Biochemist: The target is nuclear transport factor 2 from Lasiosphaeria, and the binder is a minibinder of 66 residues.
Target sequence: MKPVGIDPEALELVKYYYEAFNSDRHALDILFRDDSTMSWEGNLWAGTAAITQMLVDLPFHALANEATSCTMQQTMHGGVVASAGNEAAEVLLQYAQTMVLAKDLRGYWYIQYQVVSFVDI
Starting design: MEIEVDKDVDENGNVTGMEFRAFDDDGNELLYYEKDGIDTELYRQFANILDRAAFLIWVRLERRKQ

Modelled complex:
Amino acid sequence: MKPVGIDPEALELVKYYYEAFNSDRHALDILFRDDSTMSWEGNLWAGTAAITQMLVDLPFHALANEATSCTMQQTMHGGVVASAGNEAAEVLLQYAQTMVLAKDLRGYWYIQYQVVSFVDI
Amino acid sequence: MEIEVDKDVDENGNVTGMEFRAFDDDGNELLYYEKDGIDTELYRQFANILDRAAFLIWVRLERRKQ
């Protein structure tokens, strides 16, 4: 079995995520649903309101969240896994994140699971 | 590395704000964060994340000296 190509609307979601993150994090709320979760360093936020508020309150400046790499793969279950990170050598605090994208009941893409990790080492 | 954490609490002891500062061994500031309008759980989560971030920055700065 061969994976099919990535739905362009899922790619547009990831582009929107980084644009809104760096300009107006309140606008990220449309990317999450009641079943969305985000985890980071053992902490968990669930649902649109909690995740969006956490992203608005993040202790880091927006301009530092710029992906230097991003890959996307369609899953066998109809979702998309997107992996991104900032691994620039001059950046002292490096991170990686994974987003699992799914379609809601109306067929629109959203972030179902998001994991952020600092790069250890 | 030194870490200074201050928190504001209401009359019931619930957290309402925080300030986090971390410094290297030479006194240079590694991280600074402050926020009002948070609760005890968000304070705990952010304090944990900031402590980990400060540690990783400190380690990388120490490695660059070698």
The structures and the binding effects we discuss are all computed from models, and none has been tested by experiment. For the first trial, could you let me know whether glutamine 45 to arginine, together with arginine 63 to lysine, is likely to hurt the interaction with the target?

Structural biologist: Yes, the pair is predicted to hurt it, so the starting sequence remains the working design. Both residues sit on the binder's helix. Gln45 lies against the target's Asn43 and Trp45 and hydrogen-bonds to Trp45, while Arg63 rests on the target's Ile121. Neither new side chain can be placed reliably. Perhaps the larger, charged arginine suits the spot beside Trp45 less well, but the two replacements can't be separated.

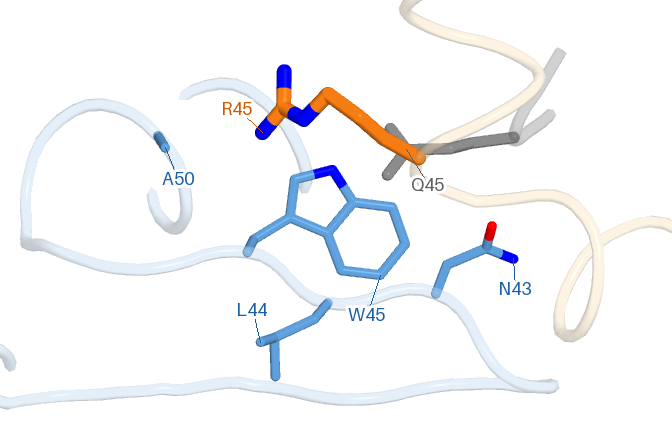
Binder glutamine 45 to arginine, laid onto the earlier design's pose, near target Asn43, Leu44, Trp45 and Ala50 (old side chain gray, new one orange, target residues blue). Each close-up shows one of several predicted models, with close polar atoms joined by dashes; only those that persist from model to model count as bonds in the text.

Biochemist: Next come four replacements at once: tyrosine 33 to valine, lysine 35 to tyrosine, isoleucine 49 to tyrosine and arginine 60 to leucine. Is the set deleterious to binding of the target?

Structural biologist: Yes, deleterious by prediction, and the working design stands. On the binder's third strand, Tyr33 packs on the target's Pro59 and hydrogen-bonds to the backbone of Asp57, and Lys35 forms a salt bridge with Asp57. On the helix, Ile49 fills a space between Trp40, Phe60 and Phe118, and Arg60 hydrogen-bonds to the backbone of Leu92 and Val119. The model is unsure where any of the replacements would sit. Losing the charge of Lys35 opposite an aspartate is a plausible cost, though the blame can't be divided among four.

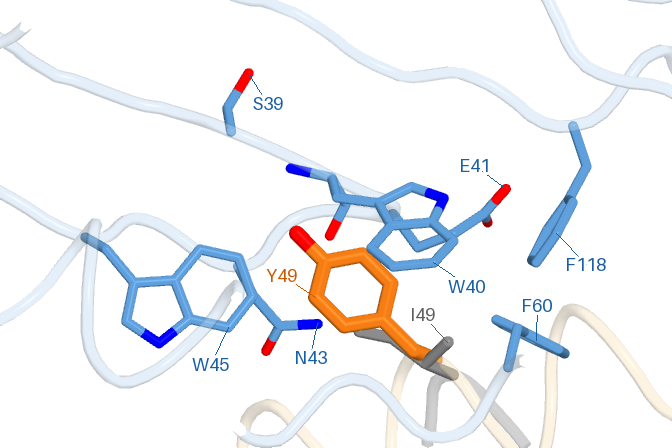
Binder isoleucine 49 to tyrosine, laid onto the earlier design's pose, near target Ser39, Trp40, Glu41, Asn43, Trp45, Phe60 and Phe118.

Biochemist: Suppose someone swapped two helix arginines, arginine 60 to valine and arginine 64 to tyrosine. Would that be an upgrade for binding?

Structural biologist: No, a large predicted downgrade, and the working design is unchanged. Arg60 bonds to the backbone of the target's Leu92 and Val119 and lies on Leu92; Arg64 bonds to the backbone of Ala89. The new side chains have no dependable position. Valine can't make side-chain hydrogen bonds, which probably matters here, but the trial doesn't say which arginine counts for more.

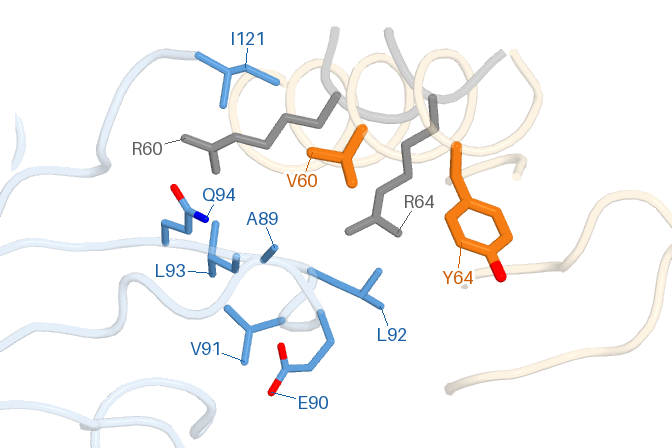
Binder arginine 60 to valine and arginine 64 to tyrosine, near target Ala89, Glu90, Val91, Leu92, Leu93, Gln94 and Ile121.

Biochemist: If alanine 53 goes to isoleucine and arginine 64 to leucine, is that likely to hurt the interaction?

Structural biologist: Yes, it likely hurts it, according to the model, and neither replacement is kept. Ala53 is a small helix residue tucked against the target's Phe60, Leu93 and Phe118, and Arg64 holds the backbone of Ala89. Where the new side chains would go is unclear. Isoleucine may be too bulky for that space, and leucine can't replace arginine's hydrogen bond; either or both could be responsible.

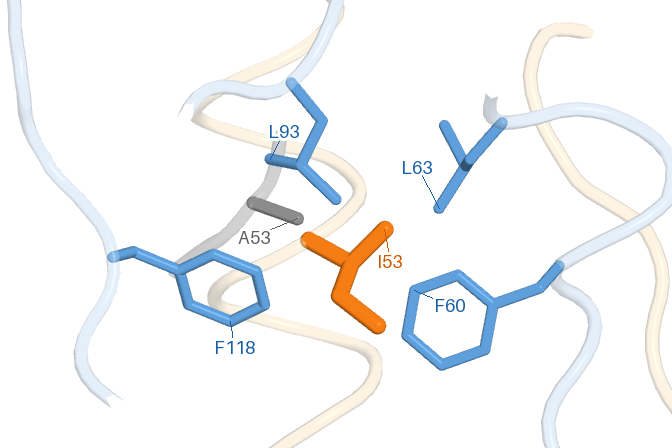
Binder alanine 53 to isoleucine, near target Phe60, Leu63, Leu93 and Phe118.

Biochemist: Here is a single replacement: lysine 35 to phenylalanine. Is it deleterious to binding of the target?

Structural biologist: Yes, deleterious in the predictions, so Lys35 stays in the working design. This strand residue packs on the target's Asp57 and pairs with its negative charge. Phenylalanine can't form that salt bridge, and its own placement is uncertain. With nothing else changed, the loss of charge pairing is a reasonable inference.

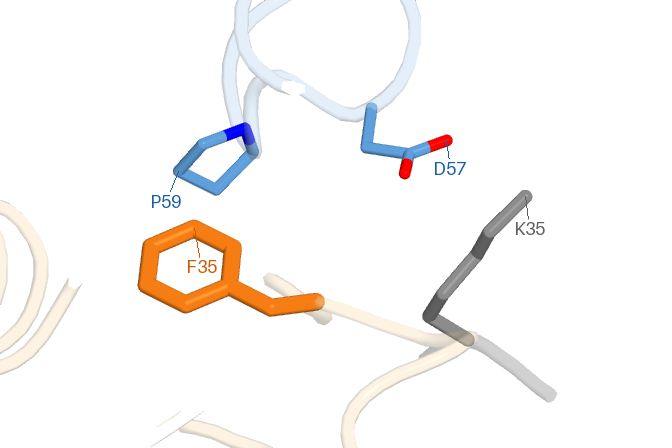
Binder lysine 35 to phenylalanine, laid onto the earlier design's pose, near target Asp57 and Pro59.

Biochemist: Suppose someone swapped isoleucine 49 to lysine and arginine 60 to methionine. Would that be an upgrade?

Structural biologist: No, the model expects a steep downgrade, and the working design holds. Ile49 is greasy and faces the target's Trp40, Phe60 and Phe118; Arg60 reaches the backbone of Leu92 and Val119. Neither newcomer settles into a trustworthy position. A charged lysine among those aromatic rings, and a methionine without arginine's hydrogen bonds, both look unfavorable, but their shares are unknown.

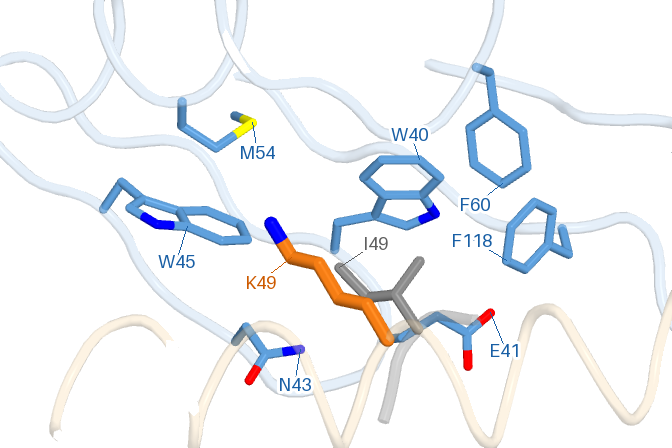
Binder isoleucine 49 to lysine, laid onto the earlier design's pose, near target Trp40, Glu41, Asn43, Trp45, Met54, Phe60 and Phe118.

Biochemist: Consider threonine 16 to valine, threonine 40 to aspartate, leucine 42 to arginine and phenylalanine 46 to leucine. Is this set likely to hurt the interaction?

Structural biologist: No, the predicted interaction stays about the same, and the set isn't carried forward. Positions 16 and 40 have no steady contact with the target before or after. On the helix, Leu42 only grazes Trp45 and Asp57, whereas Arg42 packs on Met54 and forms a salt bridge with Asp57. Phe46 covers Met54, Asp57, Leu58 and Pro59, but the smaller Leu46 keeps only Met54. The new salt bridge may offset the lost packing.

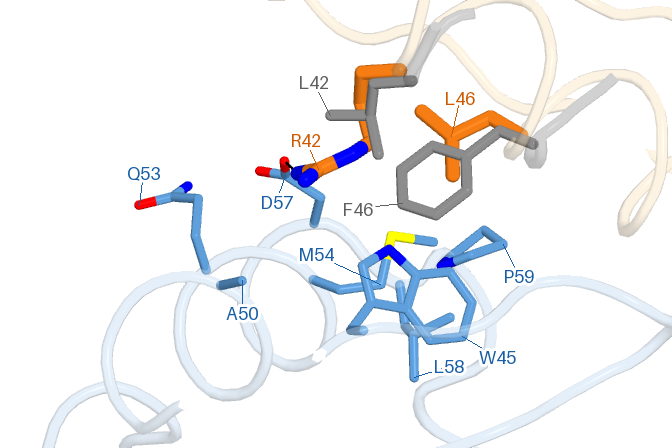
Binder phenylalanine 46 to leucine and leucine 42 to arginine, near target Trp45, Ala50, Gln53, Met54, Asp57, Leu58 and Pro59.

Biochemist: What about aspartate 6 to glutamate with phenylalanine 46 to tyrosine? Is that deleterious?

Structural biologist: No; it is predicted to be advantageous, and this pair becomes the working design. Residue 6, on the first strand, has no steady target contact either way. Tyr46 stays on Met54, Asp57 and Leu58, gives up Pro59, and gains a hydrogen bond to Asp57. A ring that also carries a polar group seems to suit this mixed surface, although residue 6 changed too.

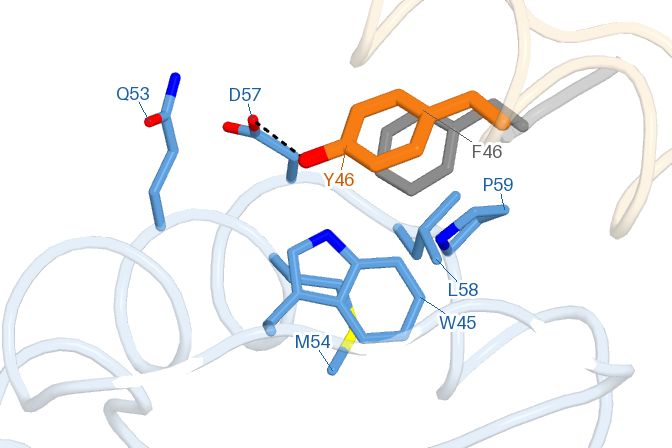
Binder phenylalanine 46 to tyrosine, near target Trp45, Gln53, Met54, Asp57, Leu58 and Pro59.

Biochemist: Suppose someone swapped glutamine 45 to lysine, alone. Would that be an upgrade for binding?

Structural biologist: No, a large downgrade by prediction, so Gln45 remains. It packs on the target's Asn43 and Trp45 and hydrogen-bonds to Trp45. Lysine's position here can't be modeled with confidence, so the contacts don't really explain the size of the drop. Loss of the hydrogen bond to Trp45 is one possibility.

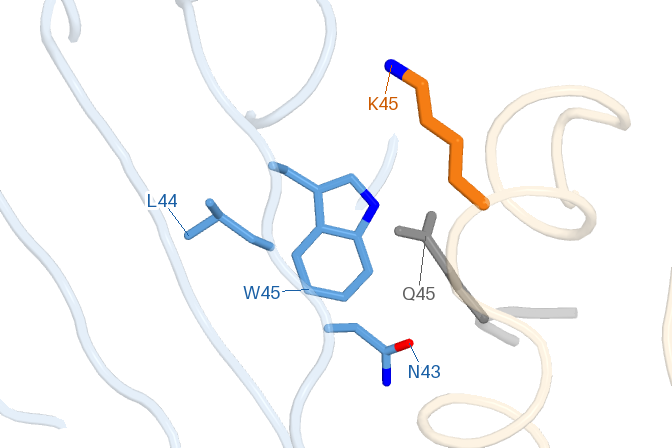
Binder glutamine 45 to lysine, laid onto the earlier design's pose, near target Asn43, Leu44 and Trp45.

Biochemist: Is tyrosine 33 to phenylalanine, along with valine 59 to lysine, likely to hurt the interaction with the target?

Structural biologist: No, it should actually help, the model suggests, and both replacements join the working design. Phe33 keeps its packing on Asp57 and Pro59 but loses tyrosine's hydrogen bond to the Asp57 backbone. On the helix, Val59 has only a marginal touch on Ile121, while Lys59 forms a salt bridge with Asp120. That new charge pairing may outweigh the lost hydrogen bond, though the two changes came together.

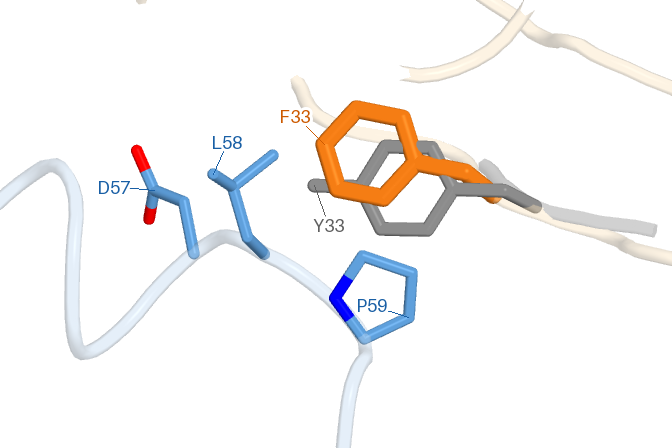
Binder tyrosine 33 to phenylalanine, near target Asp57, Leu58 and Pro59.

Biochemist: Is leucine 50 to phenylalanine, by itself, deleterious to binding?

Structural biologist: No; it is advantageous in the predictions, and Phe50 enters the working design. Leu50, on the helix, packs on the target's Pro59; Phe50 covers both Pro59 and Phe60. The binder's Leu31 also comes to rest on those two residues. A larger aromatic side chain probably suits this greasy patch, even though Gln45 loses its hydrogen bond to Trp45.

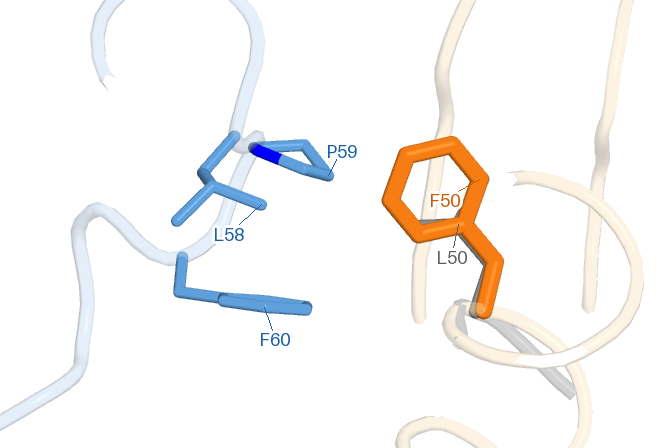
Binder leucine 50 to phenylalanine, near target Leu58, Pro59 and Phe60.

Biochemist: Suppose someone swapped phenylalanine 33 to tyrosine, leucine 42 to arginine, arginine 44 to glutamate and lysine 59 to valine. Would that be an upgrade?

Structural biologist: No, a severe predicted downgrade, and all four are dropped. Tyr33 regains its hydrogen bond to the Asp57 backbone, and Arg42 trades packing on Trp45 for a salt bridge with Asp57. Residue 44 has no steady target contact either way. Val59, however, gives up the salt bridge with Asp120. That loss may contribute, but the contacts gained leave the size of the fall only partly explained.

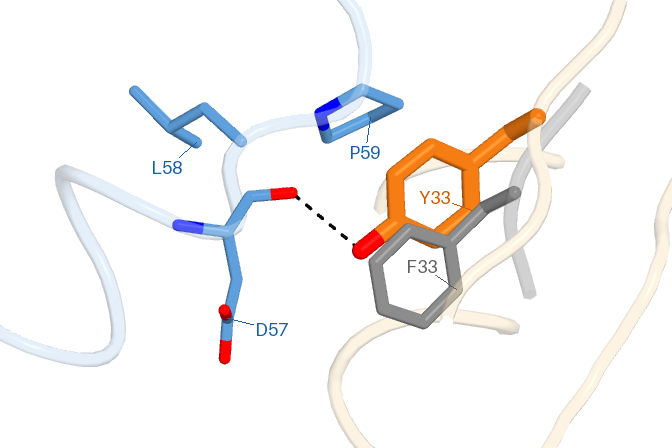
Binder phenylalanine 33 to tyrosine, near target Asp57, Leu58 and Pro59.

Biochemist: Is lysine 59 to glutamate, with arginine 60 to leucine, likely to hurt the interaction?

Structural biologist: Yes, it likely hurts it badly, by the model's estimate, and the working design is kept. Lys59 pairs with Asp120, whereas Glu59 puts a second negative charge beside it. Arg60 now bonds to the backbone of Ala89 and Val91 and packs on Ala89 and Leu92; Leu60 only skims Val91 and Leu92. Charge repulsion and lost hydrogen bonds both fit the result, but can't be weighed separately.

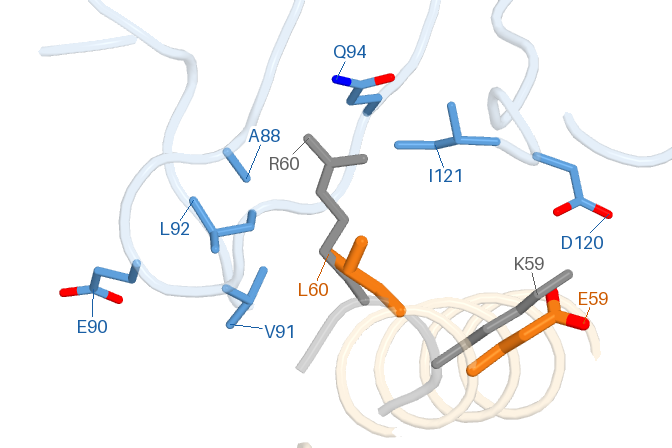
Binder arginine 60 to leucine and lysine 59 to glutamate, near target Ala88, Glu90, Val91, Leu92, Gln94, Asp120 and Ile121.

Biochemist: Are phenylalanine 33 to isoleucine, lysine 35 to alanine, leucine 56 to tyrosine and lysine 59 to arginine deleterious as a group?

Structural biologist: Yes, strongly deleterious by prediction, so none is adopted. Ile33 keeps Pro59 but loses Asp57. Ala35 has no salt bridge with Asp57 and scarcely meets Pro59. Tyr56, on the helix, holds Phe118 and Asp120 but loses Leu93. Arg59 preserves the salt bridge with Asp120. The lost charge pairing at 35 is a likely contributor, with the others unresolved.

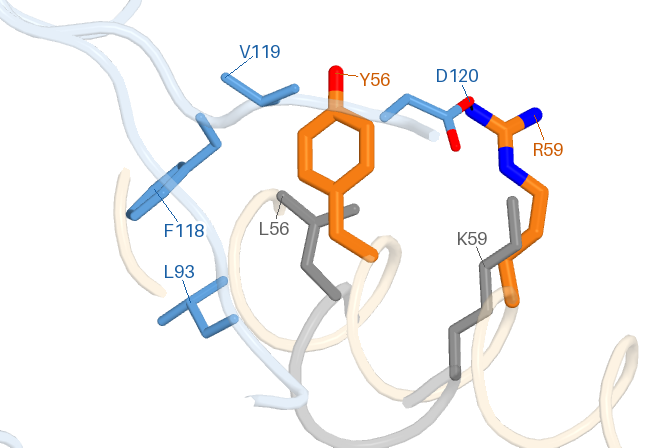
Binder leucine 56 to tyrosine and lysine 59 to arginine, near target Leu93, Phe118, Val119 and Asp120.

Biochemist: Suppose someone swapped leucine 31 to proline. Would that be an upgrade for binding?

Structural biologist: No, a large downgrade in the model, and Leu31 stays. It sits on the third strand, against the target's Pro59 and Phe60. Proline's placement is uncertain. Because proline lacks a backbone N-H and is rigid, it may well disturb the strand as well as the packing.

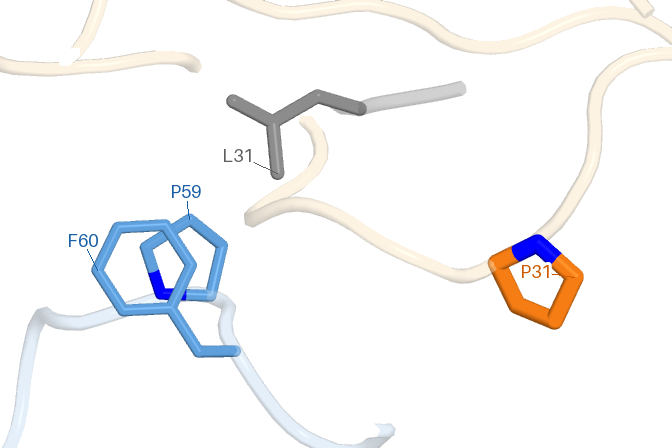
Binder leucine 31 to proline, laid onto the earlier design's pose, near target Pro59 and Phe60.

Biochemist: Now take arginine 44 to lysine, glutamine 45 to lysine, alanine 47 to leucine and aspartate 51 to threonine. Is this set likely to hurt the interaction?

Structural biologist: No, it should help, according to the predictions, and the set becomes the working design. Residues 44, 47 and 51 are helix positions with no steady target contact before or after. Lys45 keeps what Gln45 had: packing on Asn43 and Trp45, and a hydrogen bond to the Leu44 backbone. Arg63 loses its packing on Ile121. The contacts therefore don't explain the gain, nor why lysine 45 fares well here after failing alone in an earlier design.

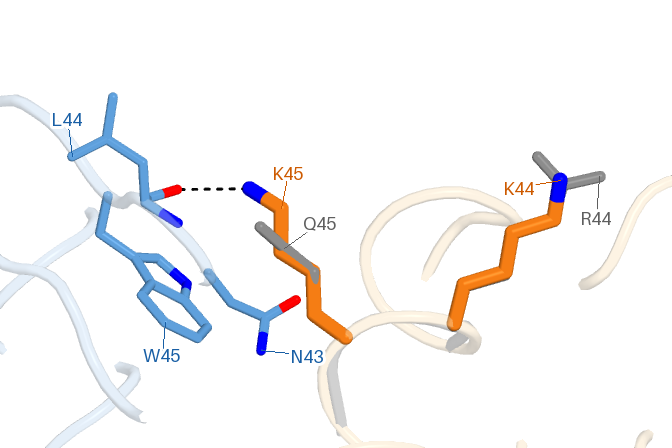
Binder glutamine 45 to lysine and arginine 44 to lysine, near target Asn43, Leu44 and Trp45.

Biochemist: Which design ends up best overall?

Structural biologist: The one from that trial, predicted to be far better than the starting design.
Final design: MEIEVEKDVDENGNVTGMEFRAFDDDGNELLYFEKDGIDTELYKKYLNIFTRAAFLIWKRLERRKQ

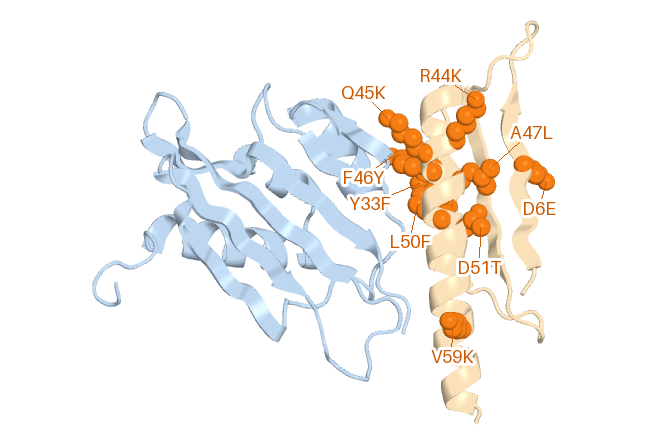
The whole final complex, with the target pale blue, the binder pale orange and the side chains that differ from the start shown as orange spheres.

Biochemist: So what does this target want from a binder?

Structural biologist: The predictions favor a greasy center with charged residues around it. Against the target's Pro59 and Phe60, they favor leucine at 31, not proline, and phenylalanine at 50. An aromatic at 33 packs on Asp57 and Pro59; valine and isoleucine appeared there only in losing sets. Deeper in, isoleucine 49, small alanine 53 and leucine 56 meet Trp40, Phe60, Leu93 and Phe118, and no replacement tried at these positions came out ahead.

Around that center, lysine 35 should stay to pair with Asp57, and tyrosine 46 can both pack and hydrogen-bond there. Lysine 59 suits Asp120; glutamate there is best avoided, while arginine keeps the salt bridge but was never tested alone. Arginines 60 and 64 hold the backbone around Ala89 to Val91, and every set that replaced either with a side chain lacking their charge was predicted to lose. Two positions need caution: arginine at 42 reached Asp57 without improving any set, and lysine at 45 depends on the rest of the design.